Designing a minibinder against the REDY-like protein HapK

The target is HapK, a REDY-like protein from Pontixanthobacter. The site is a largely nonpolar surface of helices, loops and a strand, which an 89-residue minibinder meets with its second and third helices.

Target sequence: MAALIIKYQLADGVTRDQFEDWVKTKDQPAMRSLSRVESFETYRVSGLLIGEGQPSVAYVEMFDIPDLDGFTGEDMPGELVQGVMGEFMGLVKDPEFLIAEKV

Starting binder sequence: SKEEEEEQERLVRELKELIEEMKELMEEYPGNKLVVYQIKFLLYFGEFLLEEIEEAEREGMTRAERRKFINQLRYFIRQMIKLIEALEQ

The two are predicted to dock like this:
């Protein structure tokens, strides 16, 4: 079972309220409308459970995408995903995109 | 500024070159699904960024947009170079 995990900070000048409003009104509705996306959740990182200092990322989001071949071949090049990705890349800094398997 | 315009033009040329290199690399690893996913991701969003830049230039690019595009160009260039280096090990 494939998952897409994205970890990131917010771009300079982007507030948590601004970003989270976009997540709720644009990102989640759009991504959740795709039949290949079985679930999509965005987590604001509150802090380190163990250790000193600040967390390395501000947010983590997780997609459950069992058909990753179909998603990468058909959804990613589509206008909906391209448009949302373009907005996302303007709101975040240093994103790391991870492909994972549920064990 | 003129310096930012020149920097963007340099980065656009570099990204275009890397996109072509990525297309060639994908054909060398057709059975490696992870590599194919990584390359497709970078290609689709790198090419989309170039389209956005071209449209913004036609409509009159603001200074804020130019800075945003420069940062995004640097991001994708960095990720493409990292993947190439990882595959050449």
């Amino acid at each position: 079972m494939a998952a897409l995990i994205i970890k990131y900070q917010l771009a300079d000048g982007v507030t948590r309220d601004q970003f989270e409003d976009w997540v709720k009104t644009k990102d989640q509705p759009a991504m959740r409308s795709l039949s290949r996306v079985e679930s999509f959740e965005t987590y604001r990182v509150s802090g380190l459970l163990i250790g000193e200092g600040q967390p390395s990322v501000a947010y983590v989001e997780m997609f459950d995408i069992p058909d990753l071949d179909g998603f990468t071949g058909e959804d990613m090049p589509g206008e909906l995903v391209q448009g949302v990705m373009g907005e996302f890349m303007g709101l975040v800094k240093d994103p790391e995109f991870l492909i994972a398997e549920k064990v | 500024s003129k310096e930012e315009e020149e920097e963007q033009e340099r980065l656009v040329r570099e990204l275009k070159e890397l996109i072509e290199e990525m297309k060639e690399l994908m054909e060398e690893y057709p059975g490696n699904k992870l590599v194919v996913y990584q390359i497709k991701f970078l290609l689709y969003f790198g090419e989309f960024l170039l389209e956005e830049i071209e449209e913004a230039e036609r409509e009159g690019m603001t200074r804020a947009e130019r800075r945003k595009f420069i940062n995004q160009l640097r991001y994708f260039i960095r990720q493409m170079i990292k993947l190439i280096e990882a595959l050449e090990q």

Target residues M76, M85, M89, F97 and I99 supply much of the site's nonpolar surface, and D69 adds a negative charge. All structures and binding outcomes here are computed predictions, and none has been measured. Every mutation is in the binder. Each variant is made from the working design, initially the starting sequence, and replaces it only by ranking higher.

1. What does F48→W do in helix 2, where the phenylalanine rests against target Q82? The variant ranks far lower. No reliable complex emerges, so excess bulk from the larger ring is only a possible explanation.

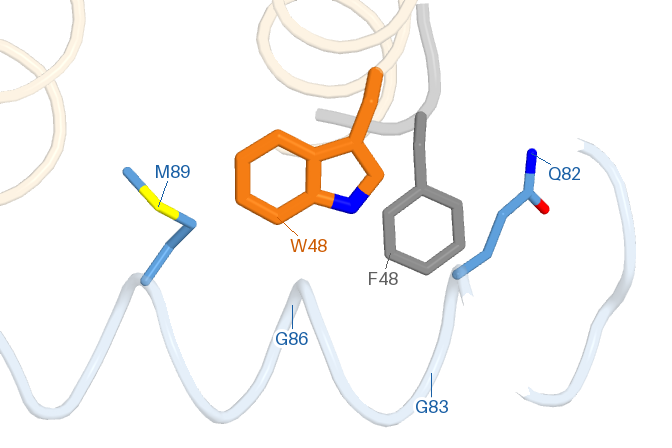
F48→W near target Q82, G86 and M89, with the old side chain gray, the new one orange and target residues blue. These views use one predicted model apiece and draw its polar contacts as dashes; the description keeps to bonds found in a majority of the models.

2. How do F48→H and Y75→I fare, given that F48 touches target Q82 while Y75, in helix 3, contacts target M89 and P95 and hydrogen-bonds to the P95 backbone? Together they are predicted to impair binding severely, leaving the binder's placement uncertain. Isoleucine cannot make tyrosine's hydrogen bond, but either mutation could be responsible.

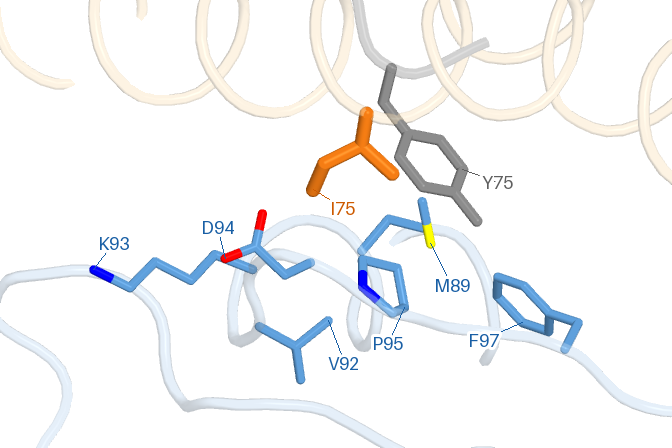
Y75→I near target M89, P95 and F97.

3. F45 lies against target M76, V81, Q82 and M85, and Q72 touches target M89 and hydrogen-bonds to its backbone. What follows from F45→L with Q72→I? This variant ranks lower. L45 keeps only M85, and I72 touches M89 without the bond. Binder F41 also loses target M85, while F48 gains target G86. Leucine probably fills less of the phenylalanine's space, though its effect is not isolated.

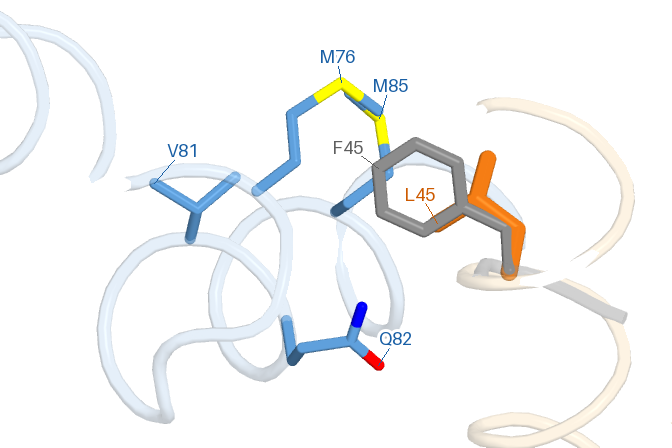
F45→L among target M76, V81, Q82 and M85.

4. What about F45→Y, at that same M76 to M85 patch, with F76→I, whose original ring touches target M89? The pair is predicted to be very harmful, and no dependable binding arrangement is found. A hydroxyl may suit the nonpolar patch poorly, or isoleucine may be a poor substitute for the ring at 76.

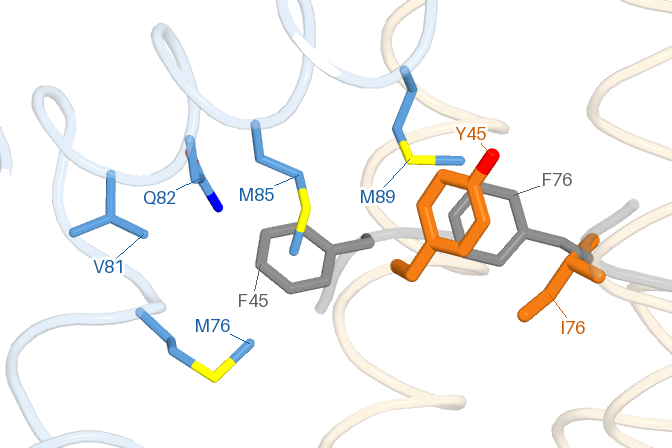
F45→Y and F76→I near target M76, V81, Q82, M85 and M89.

5. Both Y75 and F76 meet target M89, and Y75 also engages target P95. What is the effect of Y75→P with F76→Y? The ranking falls sharply, with no trustworthy model of the complex. Proline removes the tyrosine ring and may distort helix 3, although the added hydroxyl at 76 could contribute.

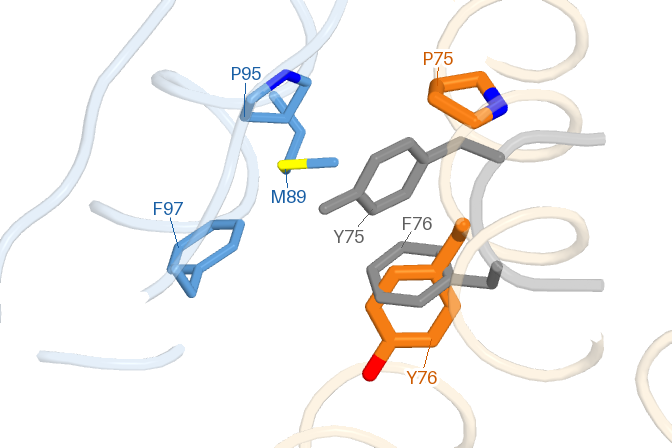
Y75→P and F76→Y near target M89, P95 and F97.

6. Y44 sits against target M76 and P77. How does Y44→I compare? It ranks higher and becomes the working design. Isoleucine keeps both contacts, although binder Q72 loses its hydrogen bond to target M89. A compact nonpolar side chain may fit here more comfortably, but the contacts alone do not explain the gain.

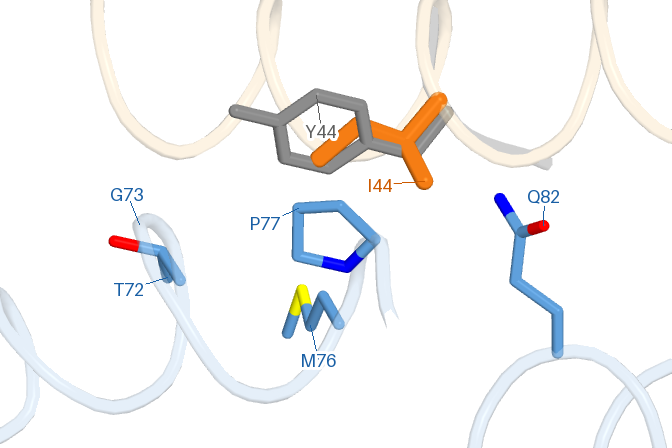
Y44→I near target M76, P77 and Q82.

7. Neither K40 in helix 2 nor N71 in helix 3 touches the target consistently. What comes of K40→R and N71→R? They are predicted to improve binding, and both are carried forward. R40 forms a salt bridge with target D69, hydrogen-bonds to the D69 backbone and to T72, and lies along T72 and G73. R71 hydrogen-bonds to the backbone of target M89, G90 and V92. Binder I44 gains target Q82, while K33 loses its salt bridge and Y37 its hydrogen bond to D69. Arginine's reach and multiple hydrogen-bond donors plausibly help at both positions, but the credit cannot be divided.

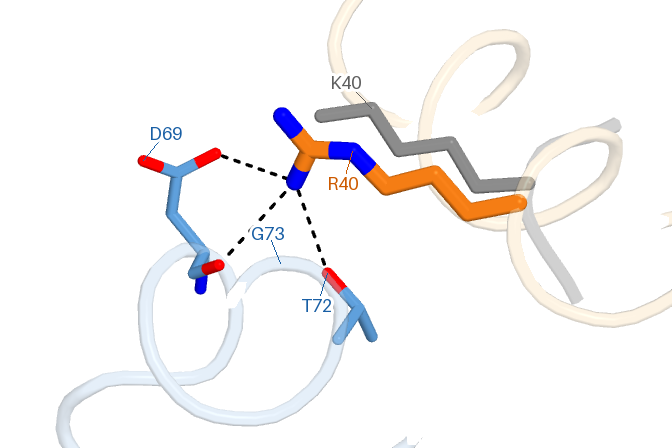
K40→R near target D69, T72 and G73.

8. What happens with F76→M alone, where the phenylalanine touches just target M89? The variant ranks much lower. The methionine holds no lasting contact, and binder Y37, F41 and I44 lose target T72, M85 and Q82 respectively. These losses on the other helix suggest that F76 helps seat the whole binder.

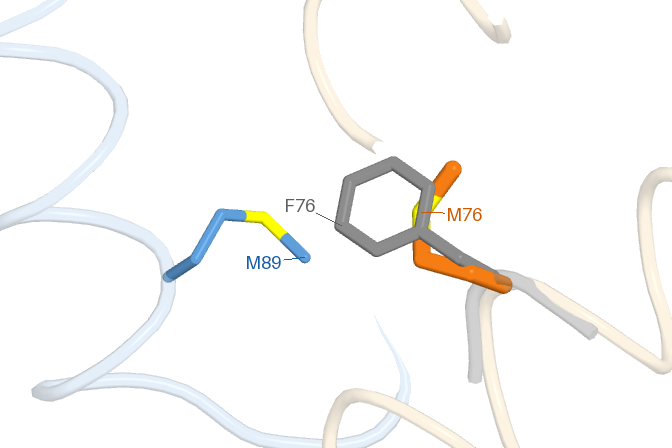
F76→M beside target M89.

9. Q38 makes no regular target contact, and F48 now lies against target Q82 and G86. How do Q38→A and F48→Y perform? The pair is predicted to be helpful and joins the working design. A38 stays off the target, Y48 keeps the same neighbors, and binder L34 regains a contact with target I99. Alanine may stabilize the helix, or the hydroxyl may suit a partly exposed position; the contacts do not settle which.

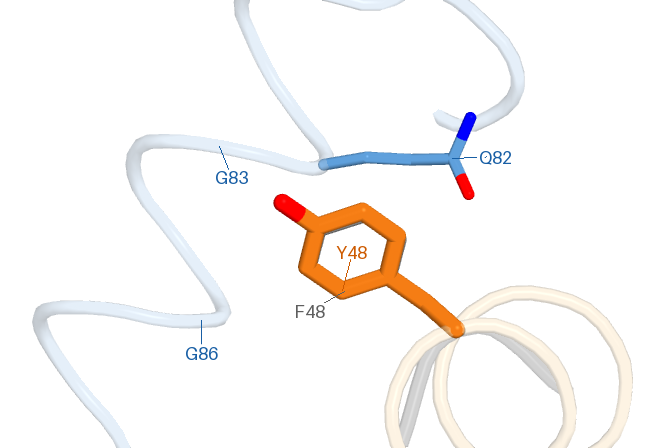
F48→Y near target Q82, G83 and G86.

10. F41 spans target M76, M85 and F97, whereas E52 only grazes target G86. What do F41→T and E52→Q do? They are predicted to impair binding greatly. T41 reaches only M76, and Q52 has no stable contact. Binder Y37 loses the hydrogen bond it now makes to the target D69 backbone, and F45 loses target V81. Small, polar threonine probably leaves a nonpolar gap, though Q52 may share the blame.

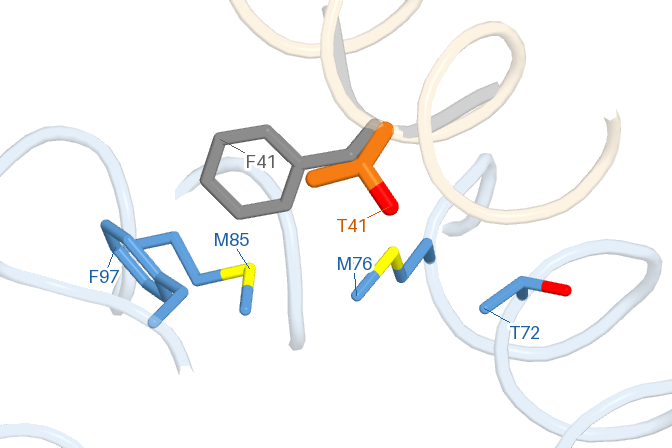
F41→T near target M76, M85 and F97.

11. What is the result of E52→G, at the fringe by target G86, with F76→Y, beside target M89? This variant ranks far lower. G52 is out of contact, Y76 still meets M89, and binder K68 loses target G90. Such small contact changes explain little; glycine may loosen helix 2, or the hydroxyl may be poorly accommodated.

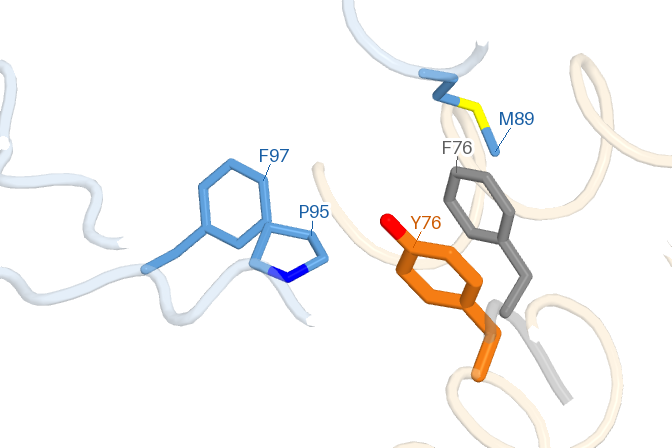
F76→Y near target M89, P95 and F97.

12. I44 touches target M76, P77 and Q82, next to F45 on target M76, V81, Q82 and M85. How does I44→E with F45→V turn out? The prediction is strongly harmful, with no credible docked arrangement. Placing a charge against nonpolar residues while shrinking its neighbor plausibly undermines this patch.

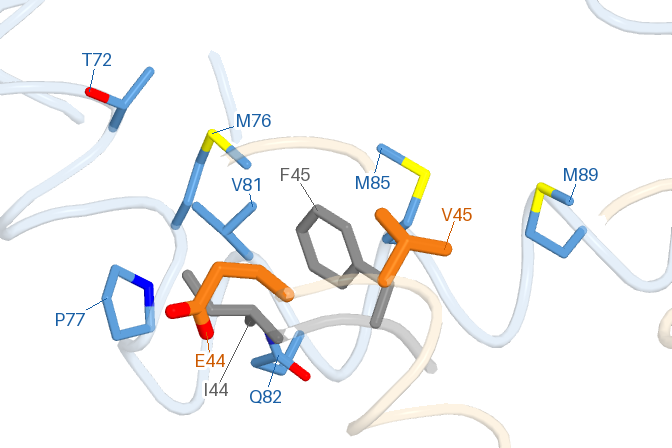
I44→E and F45→V near target M76, P77, V81, Q82 and M85.

13. Y37 covers target L68, D69, T72 and I99 and bonds to the D69 backbone, while F45 fills the M76 to M85 patch. What follows from Y37→P and F45→M? The ranking drops steeply. P37 merely brushes D69 and T72, and M45 retains only M76 and M85. Binder L34 loses target I99, and R40 its hydrogen bond to T72. Losing both rings probably thins the interface, and proline may bend the helix.

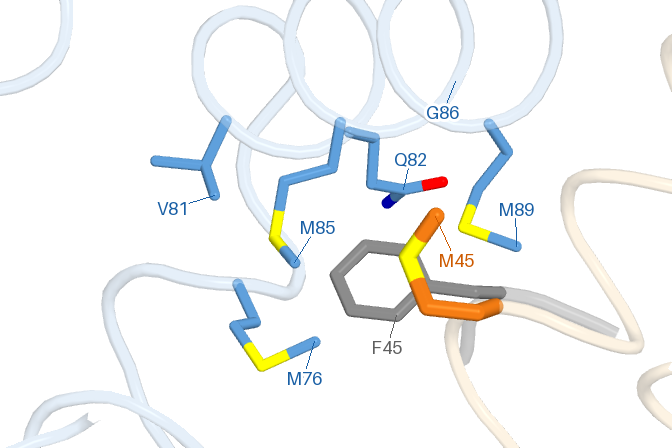
F45→M near target M76, V81, Q82 and M85.

14. Y37→F removes the hydroxyl from the residue bonded to target D69, and E52→D shortens the one skimming target G86. What is their joint effect? They are predicted to be very harmful. F37 keeps L68, T72 and I99 but loses D69, and D52 makes no steady contact. Binder Y75 gains target F97, but R40 loses its salt bridge and hydrogen bonds. The hydroxyl may organize the polar network around D69, though D52 cannot be excluded as a cause.

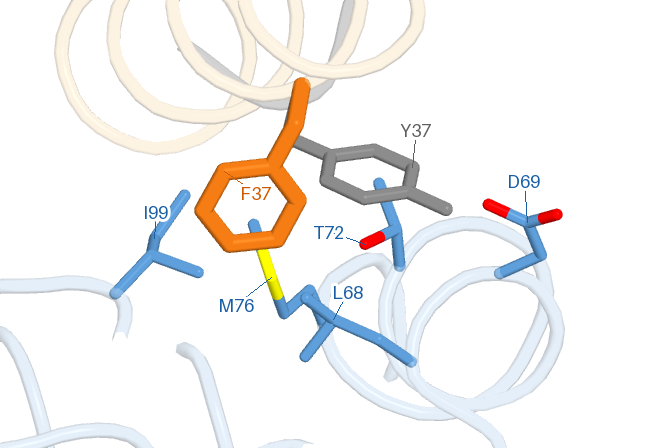
Y37→F near target L68, D69, T72 and I99.

15. L34 touches target I99, and Q72 touches target M89. How do L34→M and Q72→N compare? They are predicted to be harmless, ranking about level, so the working design stays. Both contacts persist, and N72 adds a hydrogen bond to the M89 backbone. These positions seem to tolerate similar side chains, and an extra bond need not raise the ranking.

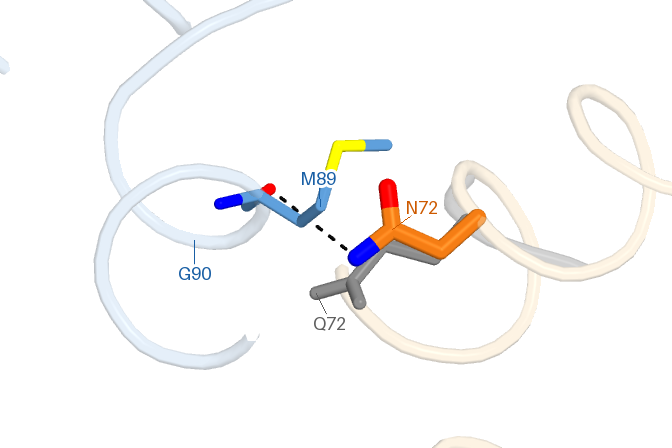
Q72→N near target M89 and G90.

16. Y48 contacts target Q82 and G86, and R71 bonds to the backbone of target M89, G90 and V92. What happens on reverting them with Y48→F and R71→N? The variant ranks lower. F48 keeps only Q82, N71 falls out of contact, and binder K68 loses target G90. Asparagine is probably too short to reach that backbone, but the missing hydroxyl at 48 may also matter.

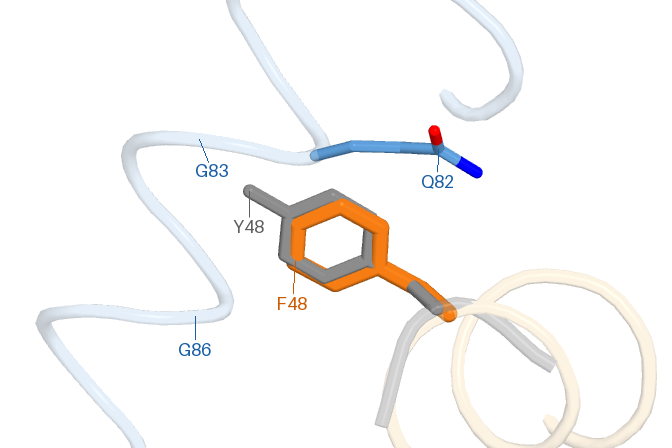
Y48→F near target Q82, G83 and G86.

17. What do Y48→W, beside target Q82 and G86, and Y75→H, beside target M89 and P95, do together? Predicted binding is heavily impaired. W48 trades Q82 for M85 and M89, while H75 trades M89 for D94 and keeps the P95 backbone bond. Binder F41, I44 and F45 gain target L4, M85 and M89 respectively, but Y37 loses T72 and its D69 bond, and R40 loses G73. The binder seems to shift, perhaps to accommodate tryptophan, which also fared badly alone.

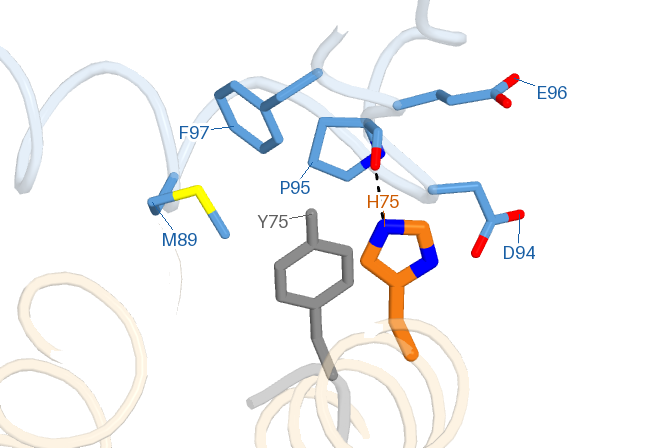
Y75→H near target M89, D94 and P95.

18. Y37 and Y75 each combine ring contacts with a backbone hydrogen bond, to target D69 and P95 respectively. How do Y37→L and Y75→R fare? They rank far lower, and the complex cannot be modelled with confidence. Probably neither replacement reproduces tyrosine's flat ring and well-placed hydroxyl.

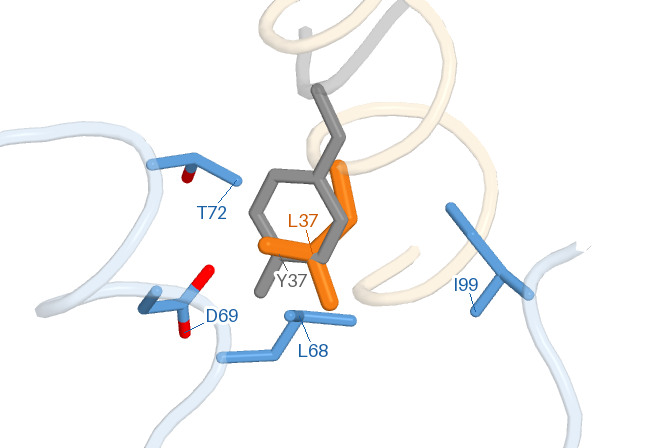
Y37→L near target L68, D69, T72 and I99.

19. What does I44→V do, where isoleucine meets target M76, P77 and Q82? The ranking is essentially unchanged, and I44 stays. Valine loses M76 but keeps P77 and Q82, suggesting that a small, branched nonpolar side chain is enough.

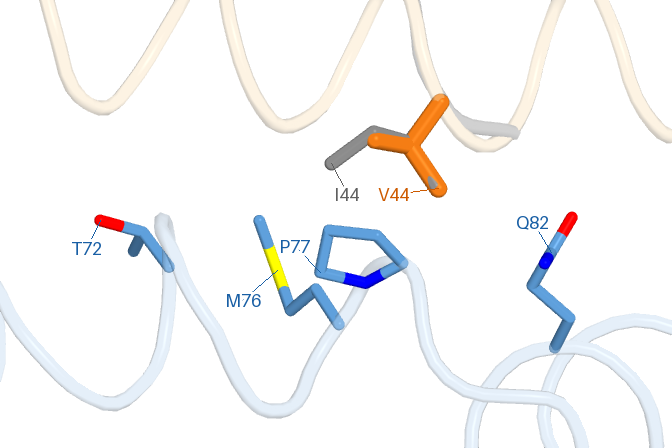
I44→V near target M76, P77 and Q82.

The best design is variant 9, carrying Q38→A, K40→R, Y44→I, F48→Y and N71→R. It ranks far higher than the start, and its interface is predicted with confidence.

Final binder sequence: SKEEEEEQERLVRELKELIEEMKELMEEYPGNKLVVYAIRFLLIFGEYLLEEIEEAEREGMTRAERRKFIRQLRYFIRQMIKLIEALEQ

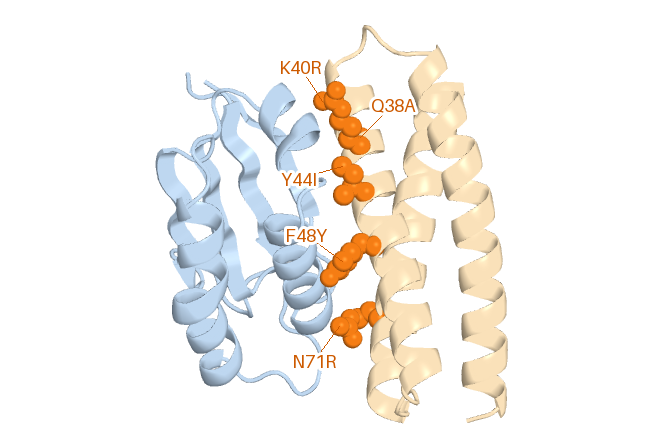
The final complex, with the target pale blue, the binder pale orange and side chains that differ from the start as orange spheres.

Against this target, the predictions favor phenylalanines at binder positions 41, 45 and 76, covering target M76, M85, M89 and F97. They favor tyrosines at 37 and 75, bonded to the target backbone at D69 and P95, and arginines at 40 and 71, reaching target D69 and the backbone around G90. Position 44 suits isoleucine or valine, 48 suits tyrosine, and 34 and 72 tolerate conservative changes. Many of these preferences rest on paired mutations; the evidence is most direct for keeping F76, using a compact residue at 44 and avoiding tryptophan at 48. More tentatively, the predictions disfavor shrinking the core aromatics, putting a charge at 44, replacing E52, and introducing proline or glycine into the binding helices.